A tryptophan on one of the target's helices is the most distinctive residue of this site, which also takes in neighbouring strands and loops. The target is a dinitrogenase iron-molybdenum cofactor biosynthesis protein from Bacillota, or possibly one domain of it, and the binder is a nanobody.

Target sequence: MKIAIPVDENKAETSVCVSFGRAPYFMLYDTDNNQMDYIINTATEAQGGAGLKAAQLLVDNGADILLTVRCGQNAADVLKAANVKIYKTEYSGLNENLAAFWEGKLTLMTQFHAGFHGNQ

Starting nanobody: QVQLVESVGGLVQPGDSLRLSCAASGPTFRILAMAWFRQVPGKEREFVSHILFFGNTDYADSVEGRFTISRDSAKRTVYLQMNTLAPEDTAAYYCAATAVLYDILTSPSQYSSWGQGTLVTVSS

The structures and effects described here are computed predictions, unverified by experiment. Residues are numbered sequentially along each chain, without an antibody numbering scheme. Each mutant is compared with the parent sequence, the best design up to that point.

## L32D

Can an acid replace a leucine in CDR1? L32D changes the binder's Leu32, which rests against the target's helical Asn95, Leu98 and Ala99. Affinity is expected to fall sharply, and no reliable pose emerges. A charge is probably costly to bury on this largely nonpolar patch.

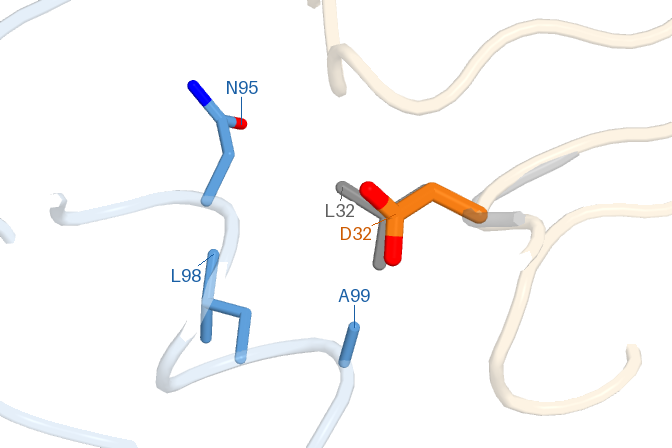
L32D laid onto the parent's pose near target Asn95, Leu98 and Ala99, with the old side chain gray, the new one orange and target residues blue. Here and below, any dashes link polar atoms that lie close in one sampled model; the description keeps to bonds found in a majority of the models.

## F54H

What does a polar ring do in CDR2? F54H replaces Phe54, which nestles among the target's Met1, Ile3, Tyr29, Thr31, Phe101 and Trp102. The mutant is predicted to bind more tightly and becomes the parent sequence. His54 touches only Tyr29, Thr31 and Trp102, but hydrogen-bonds to Tyr29, while the binder's Asn56 gains a bond to the Thr31 backbone. These polar contacts may outweigh the lost packing.

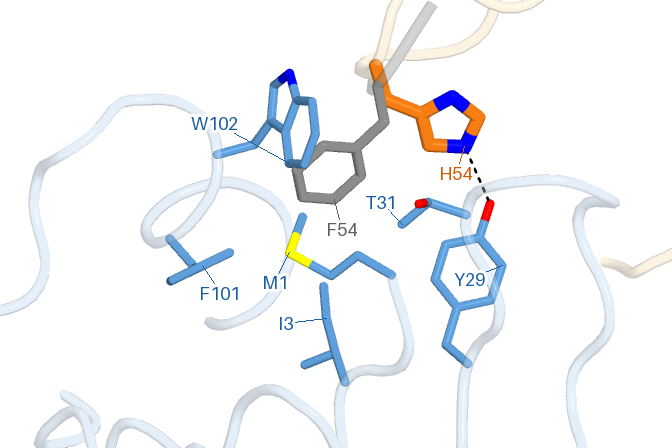
F54H with target Met1, Ile3, Tyr29, Thr31, Phe101 and Trp102.

## D103N

How does CDR3 respond to losing a charge? D103N alters the binder's Asp103, which lies against target Met36 and bonds through its backbone to target Asn34. The substitution is expected to enhance affinity and is carried forward. Asn103 keeps both contacts and adds a hydrogen bond to the Met36 backbone, one that the aspartate makes in the starting design but not in the parent. A neutral amide, able to donate as well as accept hydrogen bonds, may suit this strand better.

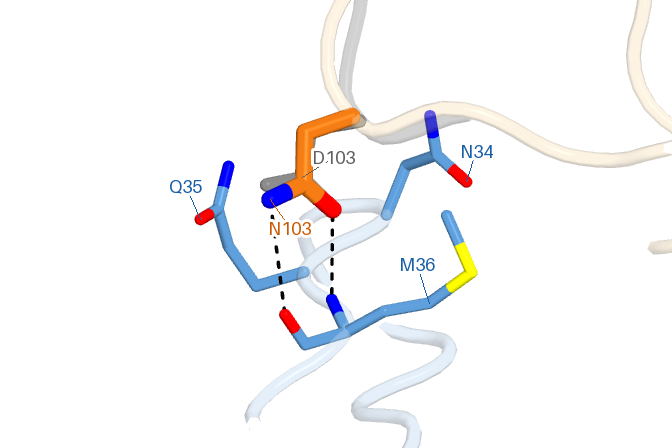
D103N with target Asn34, Gln35 and Met36.

## L32W/N56A

What if one side chain grows while another shrinks? L32W/N56A replaces Leu32, now touching the target's Asn95 and Ala99, and CDR2's Asn56, which bonds to the target backbone at Thr31 and Asp32. The pair is predicted to bind far more weakly. The model finds no convincing pose, which could reflect crowding at the helix, lost hydrogen bonds or both.

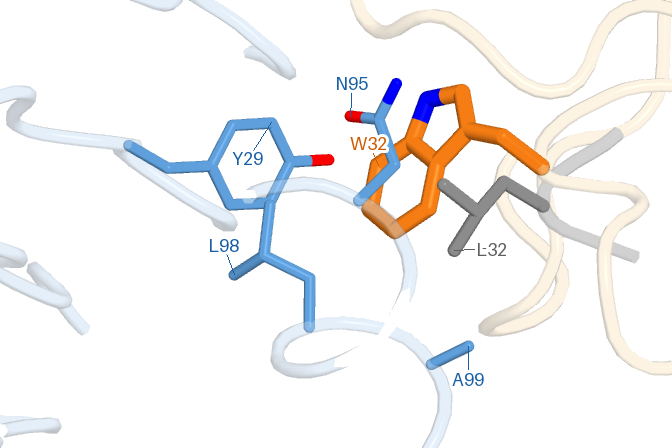
L32W with target Tyr29, Asn95, Leu98 and Ala99.

## R30F/F53W

How do extra aromatic rings fare? R30F/F53W changes CDR1's Arg30, which forms a salt bridge with target Glu96, and CDR2's Phe53, which contacts target Tyr29 and Trp102 and bonds to the latter through its backbone. Together they are expected to reduce affinity. Phe30 lies against the target's Tyr91, Glu96 and Ala99, while Trp53 keeps the old contacts and also reaches Ile3 and Phe101. The added packing may not repay the lost salt bridge, though neither substitution is isolated here.

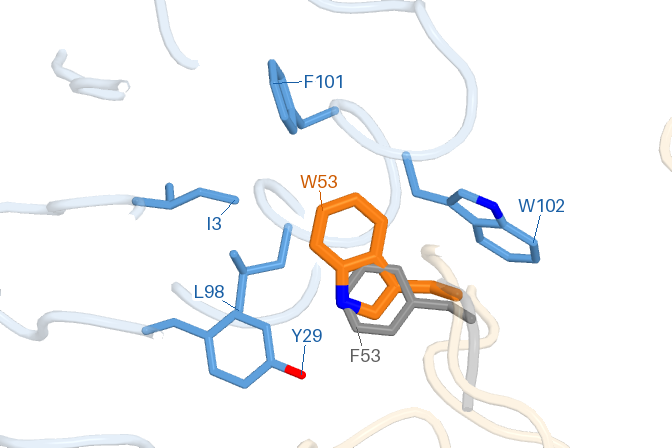
F53W with target Ile3, Tyr29, Leu98, Phe101 and Trp102.

## F53A/H54F

What happens when CDR2's phenyl ring moves along by one position? F53A/H54F trims Phe53, which touches the target's Tyr29 and Trp102, and reverts His54, which hydrogen-bonds to Tyr29 and also meets Thr31 and Trp102. Tighter binding is predicted, so this becomes the parent sequence.

Ala53 retains its packing and backbone bond with Trp102, Phe54 regains the target's Met1, Ile3 and Phe101, and the binder's framework Arg71 now meets Trp102. The bonds from binder positions 54 and 56 to target Tyr29 and Thr31 are lost. Since histidine is preferred when Phe53 is present, a small neighbour may let Phe54 settle better, but the credit belongs to the pair.

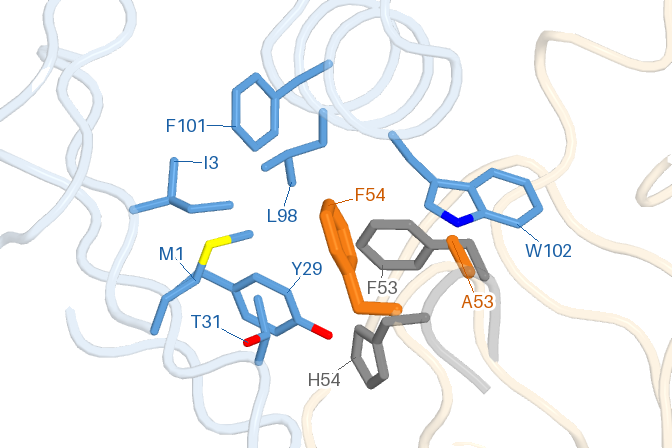
F53A/H54F with target Met1, Ile3, Tyr29, Thr31, Leu98, Phe101 and Trp102.

## L101N

Can an amide stand in for a CDR3 leucine? L101N replaces Leu101, which packs against the target's Tyr29 and Met36 and makes a backbone hydrogen bond to Asn95. Predicted binding is much weaker, with no dependable pose. Asparagine is similar in size, so the likely problem is its polarity against an aromatic ring and a methionine.

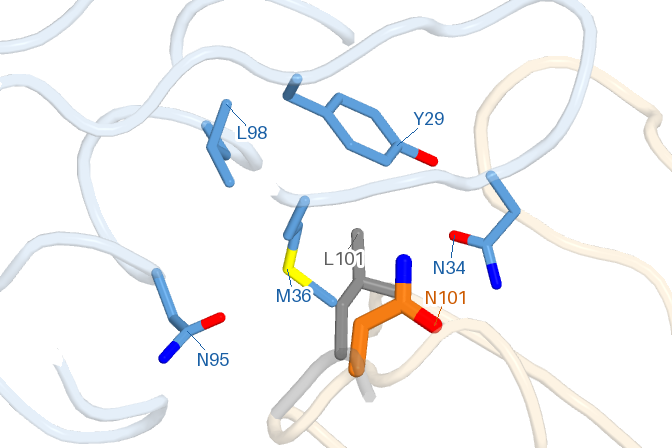
L101N laid onto the parent's pose, with target Tyr29, Asn34, Met36, Asn95 and Leu98.

## L52G

How much rests on a side chain with a single partner? L52G strips CDR2's Leu52, which touches only target Asn34. A large drop in affinity is expected. Gly52 makes no lasting contact, and two other hydrogen bonds vanish: binder Asn56 to target Asp32, and binder Asn103 to target Asn34. The leucine probably braces this region, whereas glycine leaves a gap and a looser backbone.

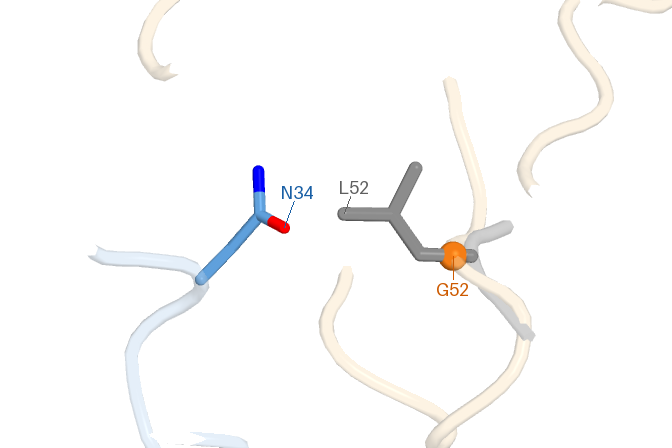
L52G with target Asn34.

## L32V/Y102P

What do two compact side chains do? L32V/Y102P shortens Leu32, on the target's Asn95, Leu98 and Ala99, and replaces CDR3's Tyr102, which touches target Ala12 and bonds through its backbone to Asn34. This mutant is predicted to bind much more weakly and has no well-defined pose. Valine may fall short of the helix, and proline restricts the backbone and lacks an amide hydrogen; either could be responsible.

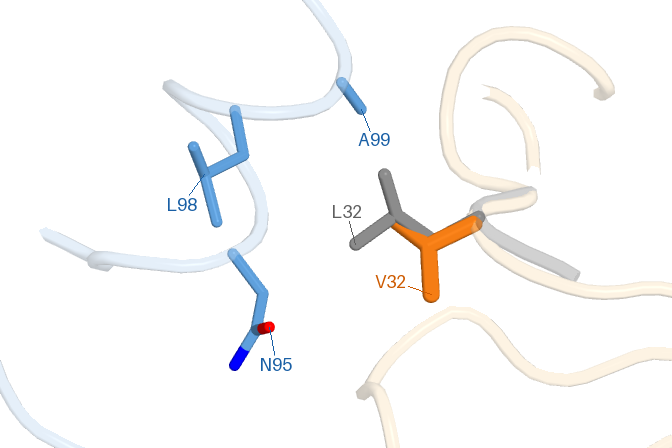
L32V laid onto the parent's pose, with target Asn95, Leu98 and Ala99.

## I31V/L101R

Is there a place for a positive charge in CDR3? I31V/L101R changes CDR1's Ile31, which only grazes target Trp102, and Leu101, which sits on target Tyr29 and Met36 and bonds to Asn95. The substitutions are expected to reduce affinity greatly, and the model settles on no clear pose. Arginine is the likelier cause, given the result with asparagine at that position, but a contribution from valine cannot be excluded.

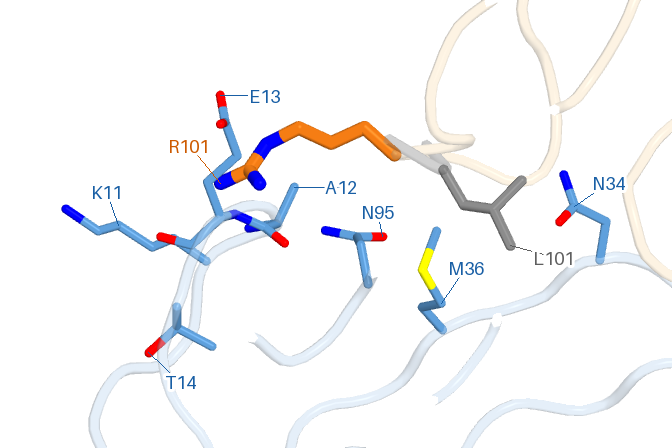
L101R laid onto the parent's pose, with target Lys11, Ala12, Glu13, Thr14, Asn34, Met36 and Asn95.

## F29Y/L32I

How does CDR1 take two conservative substitutions? F29Y/L32I alters the binder's Phe29, which just brushes target Glu103, and Leu32, on target Asn95, Leu98 and Ala99. Weaker binding is predicted. The new tyrosine finds no stable partner, and Ile32 keeps Leu98 and Ala99 but loses Asn95. Branching nearer the backbone may fit the helix less well, although the tyrosine could also matter.

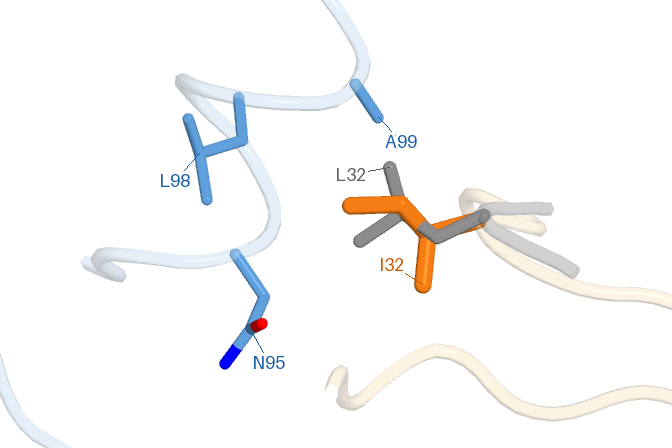
L32I with target Asn95, Leu98 and Ala99.

## A53W

What does a tryptophan do next to the binder's Phe54? A53W enlarges Ala53, which touches target Trp102 and bonds to it through the backbone. The mutant is predicted to bind far more weakly. Trp53 still touches Trp102 but loses the bond, and Phe54 loses the target's Met1, Ile3 and Phe101. The bulky ring seems to pull its neighbour out of that pocket, which a new contact between binder Phe29 and target Glu103 does not offset.

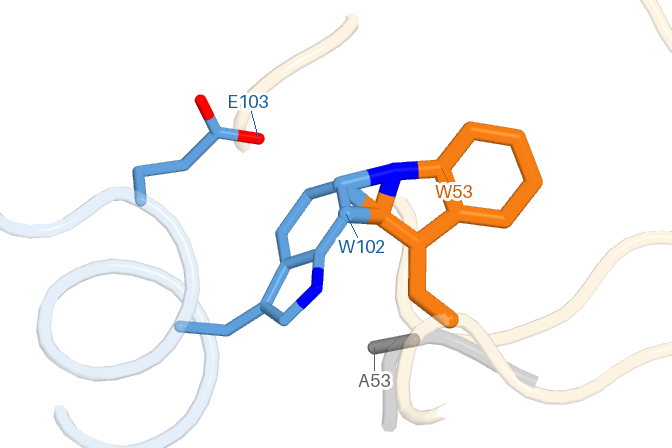
A53W with target Trp102 and Glu103.

## L32F/Y102K

What if CDR1 gains a ring and CDR3 gives one up? L32F/Y102K replaces Leu32, against the target's Asn95, Leu98 and Ala99, and Tyr102, which contacts target Ala12 and bonds to Asn34. Expected affinity falls steeply, and no trustworthy pose remains. Phenylalanine may crowd the helix and lysine may cover Ala12 poorly, but their effects cannot be separated.

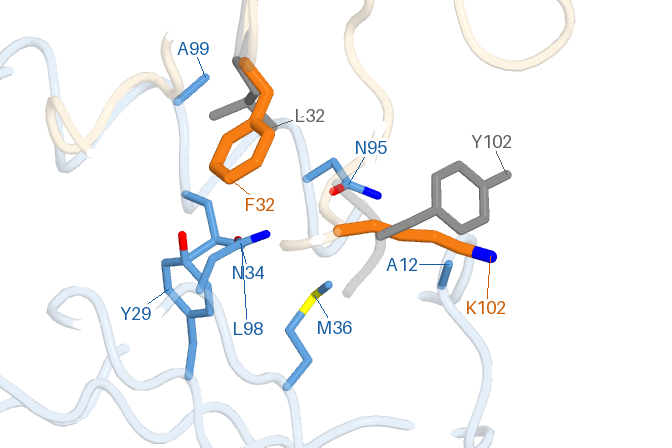
L32F/Y102K laid onto the parent's pose, with target Ala12, Tyr29, Asn34, Met36, Asn95, Leu98 and Ala99.

## V100G

What follows from removing a small CDR3 side chain? V100G replaces Val100, which touches the target's Glu13 and Asn95. Much weaker binding is predicted, with the pose left uncertain. Besides losing those contacts, glycine may loosen the stretch of binder residues 101 to 103, whose backbone bonds to the target.

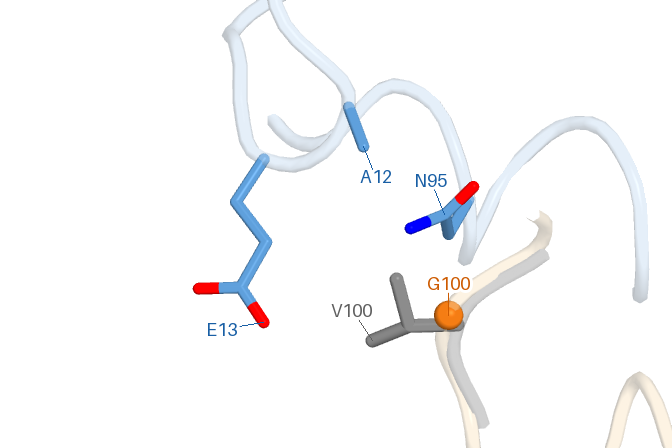
V100G laid onto the parent's pose, with target Ala12, Glu13 and Asn95.

## L32Y

How does a tyrosine sit against the helix? L32Y replaces Leu32 alone, where it meets the target's Asn95, Leu98 and Ala99. The substitution is expected to reduce affinity severely and yields no credible pose. The ring is probably too large here, consistent with the paired mutants carrying phenylalanine or tryptophan at this position.

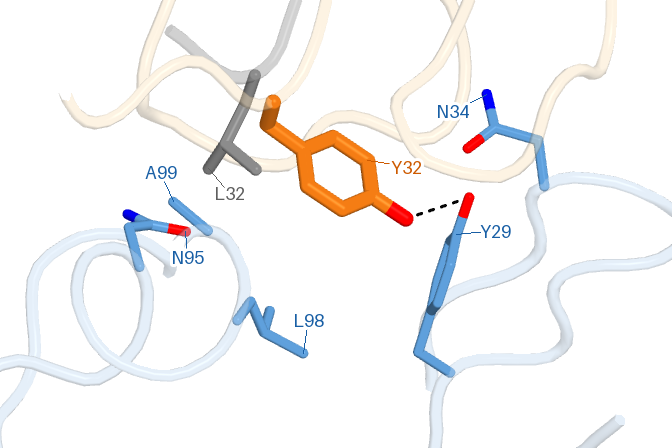
L32Y laid onto the parent's pose, with target Tyr29, Asn34, Asn95, Leu98 and Ala99.

## F54M

Can a flexible nonpolar chain do a ring's job? F54M replaces Phe54, in the pocket of target Met1, Ile3, Tyr29, Thr31, Phe101 and Trp102. The mutant is predicted to bind much more weakly. The nanobody adopts a different pose, with Met54 against the target's Ala12, Met36 and Tyr38. A flat ring, which histidine also supplies, appears to help anchor the original arrangement.

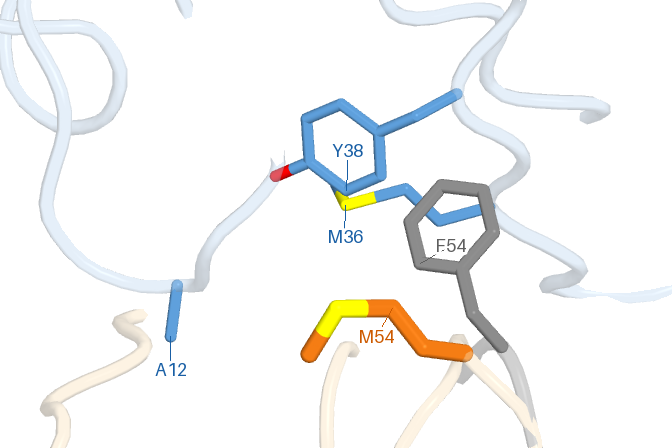
F54M with the parent laid onto the new pose, near target Ala12, Met36 and Tyr38.

## F54W

How does a larger ring fit the same pocket? F54W replaces Phe54, again among the target's Met1, Ile3, Tyr29, Thr31, Phe101 and Trp102. This is expected to reduce affinity. Trp54 keeps Tyr29, Thr31 and Trp102 and adds target Leu98, but misses the other three. The double ring may be too wide to seat as phenylalanine does.

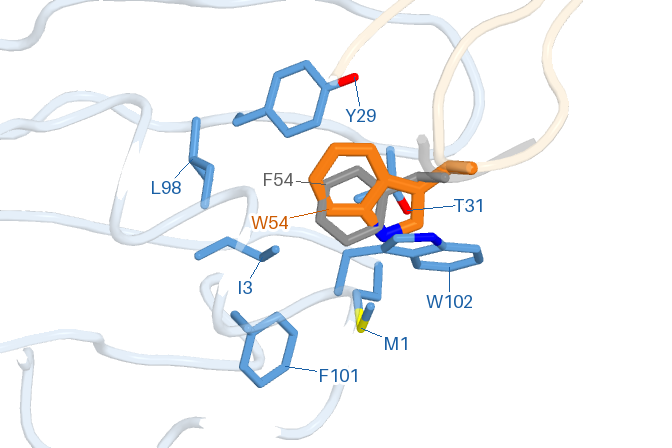
F54W with target Met1, Ile3, Tyr29, Thr31, Leu98, Phe101 and Trp102.

## What the target asks of a binder

The best design overall is F53A/D103N relative to the start, with position 54 back to phenylalanine. It is predicted to bind far more tightly than the starting nanobody, through a confidently modelled interface.

Final nanobody: QVQLVESVGGLVQPGDSLRLSCAASGPTFRILAMAWFRQVPGKEREFVSHILAFGNTDYADSVEGRFTISRDSAKRTVYLQMNTLAPEDTAAYYCAATAVLYNILTSPSQYSSWGQGTLVTVSS

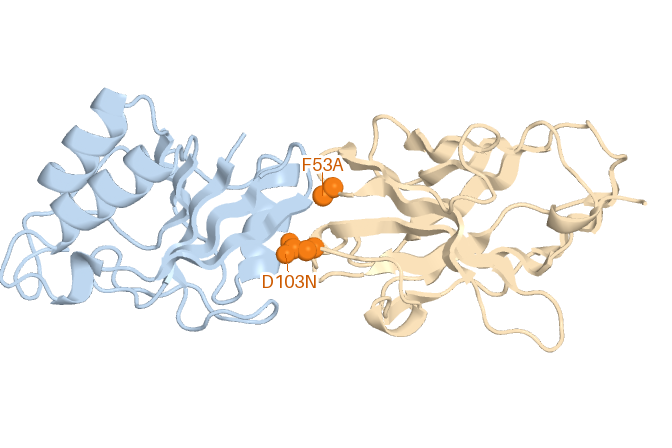
The final complex, with the target pale blue, the binder pale orange and side chains that differ from the start as orange spheres.

Around the target's Trp102, the predictions favor a single aromatic ring at binder position 54, best as phenylalanine beside a small Ala53, with framework Arg71 and Lys75 also contacting the tryptophan. On the target helix bearing Asn95, Leu98 and Ala99, they favor leucine at binder position 32 over every alternative tried.

Around the target's Asn34 and Met36, the predictions favor Leu52 as a brace, a nonpolar Leu101, which also covers target Tyr29, and a neutral Asn103. Binder Val100 is worth keeping, and so probably are Asn56 and Tyr102, though these two are only tested in pairs.

They disfavor an acid or a ring at binder position 32, tryptophan at 53 or 54, methionine at 54, polar side chains at 101, and glycine at 52 or 100.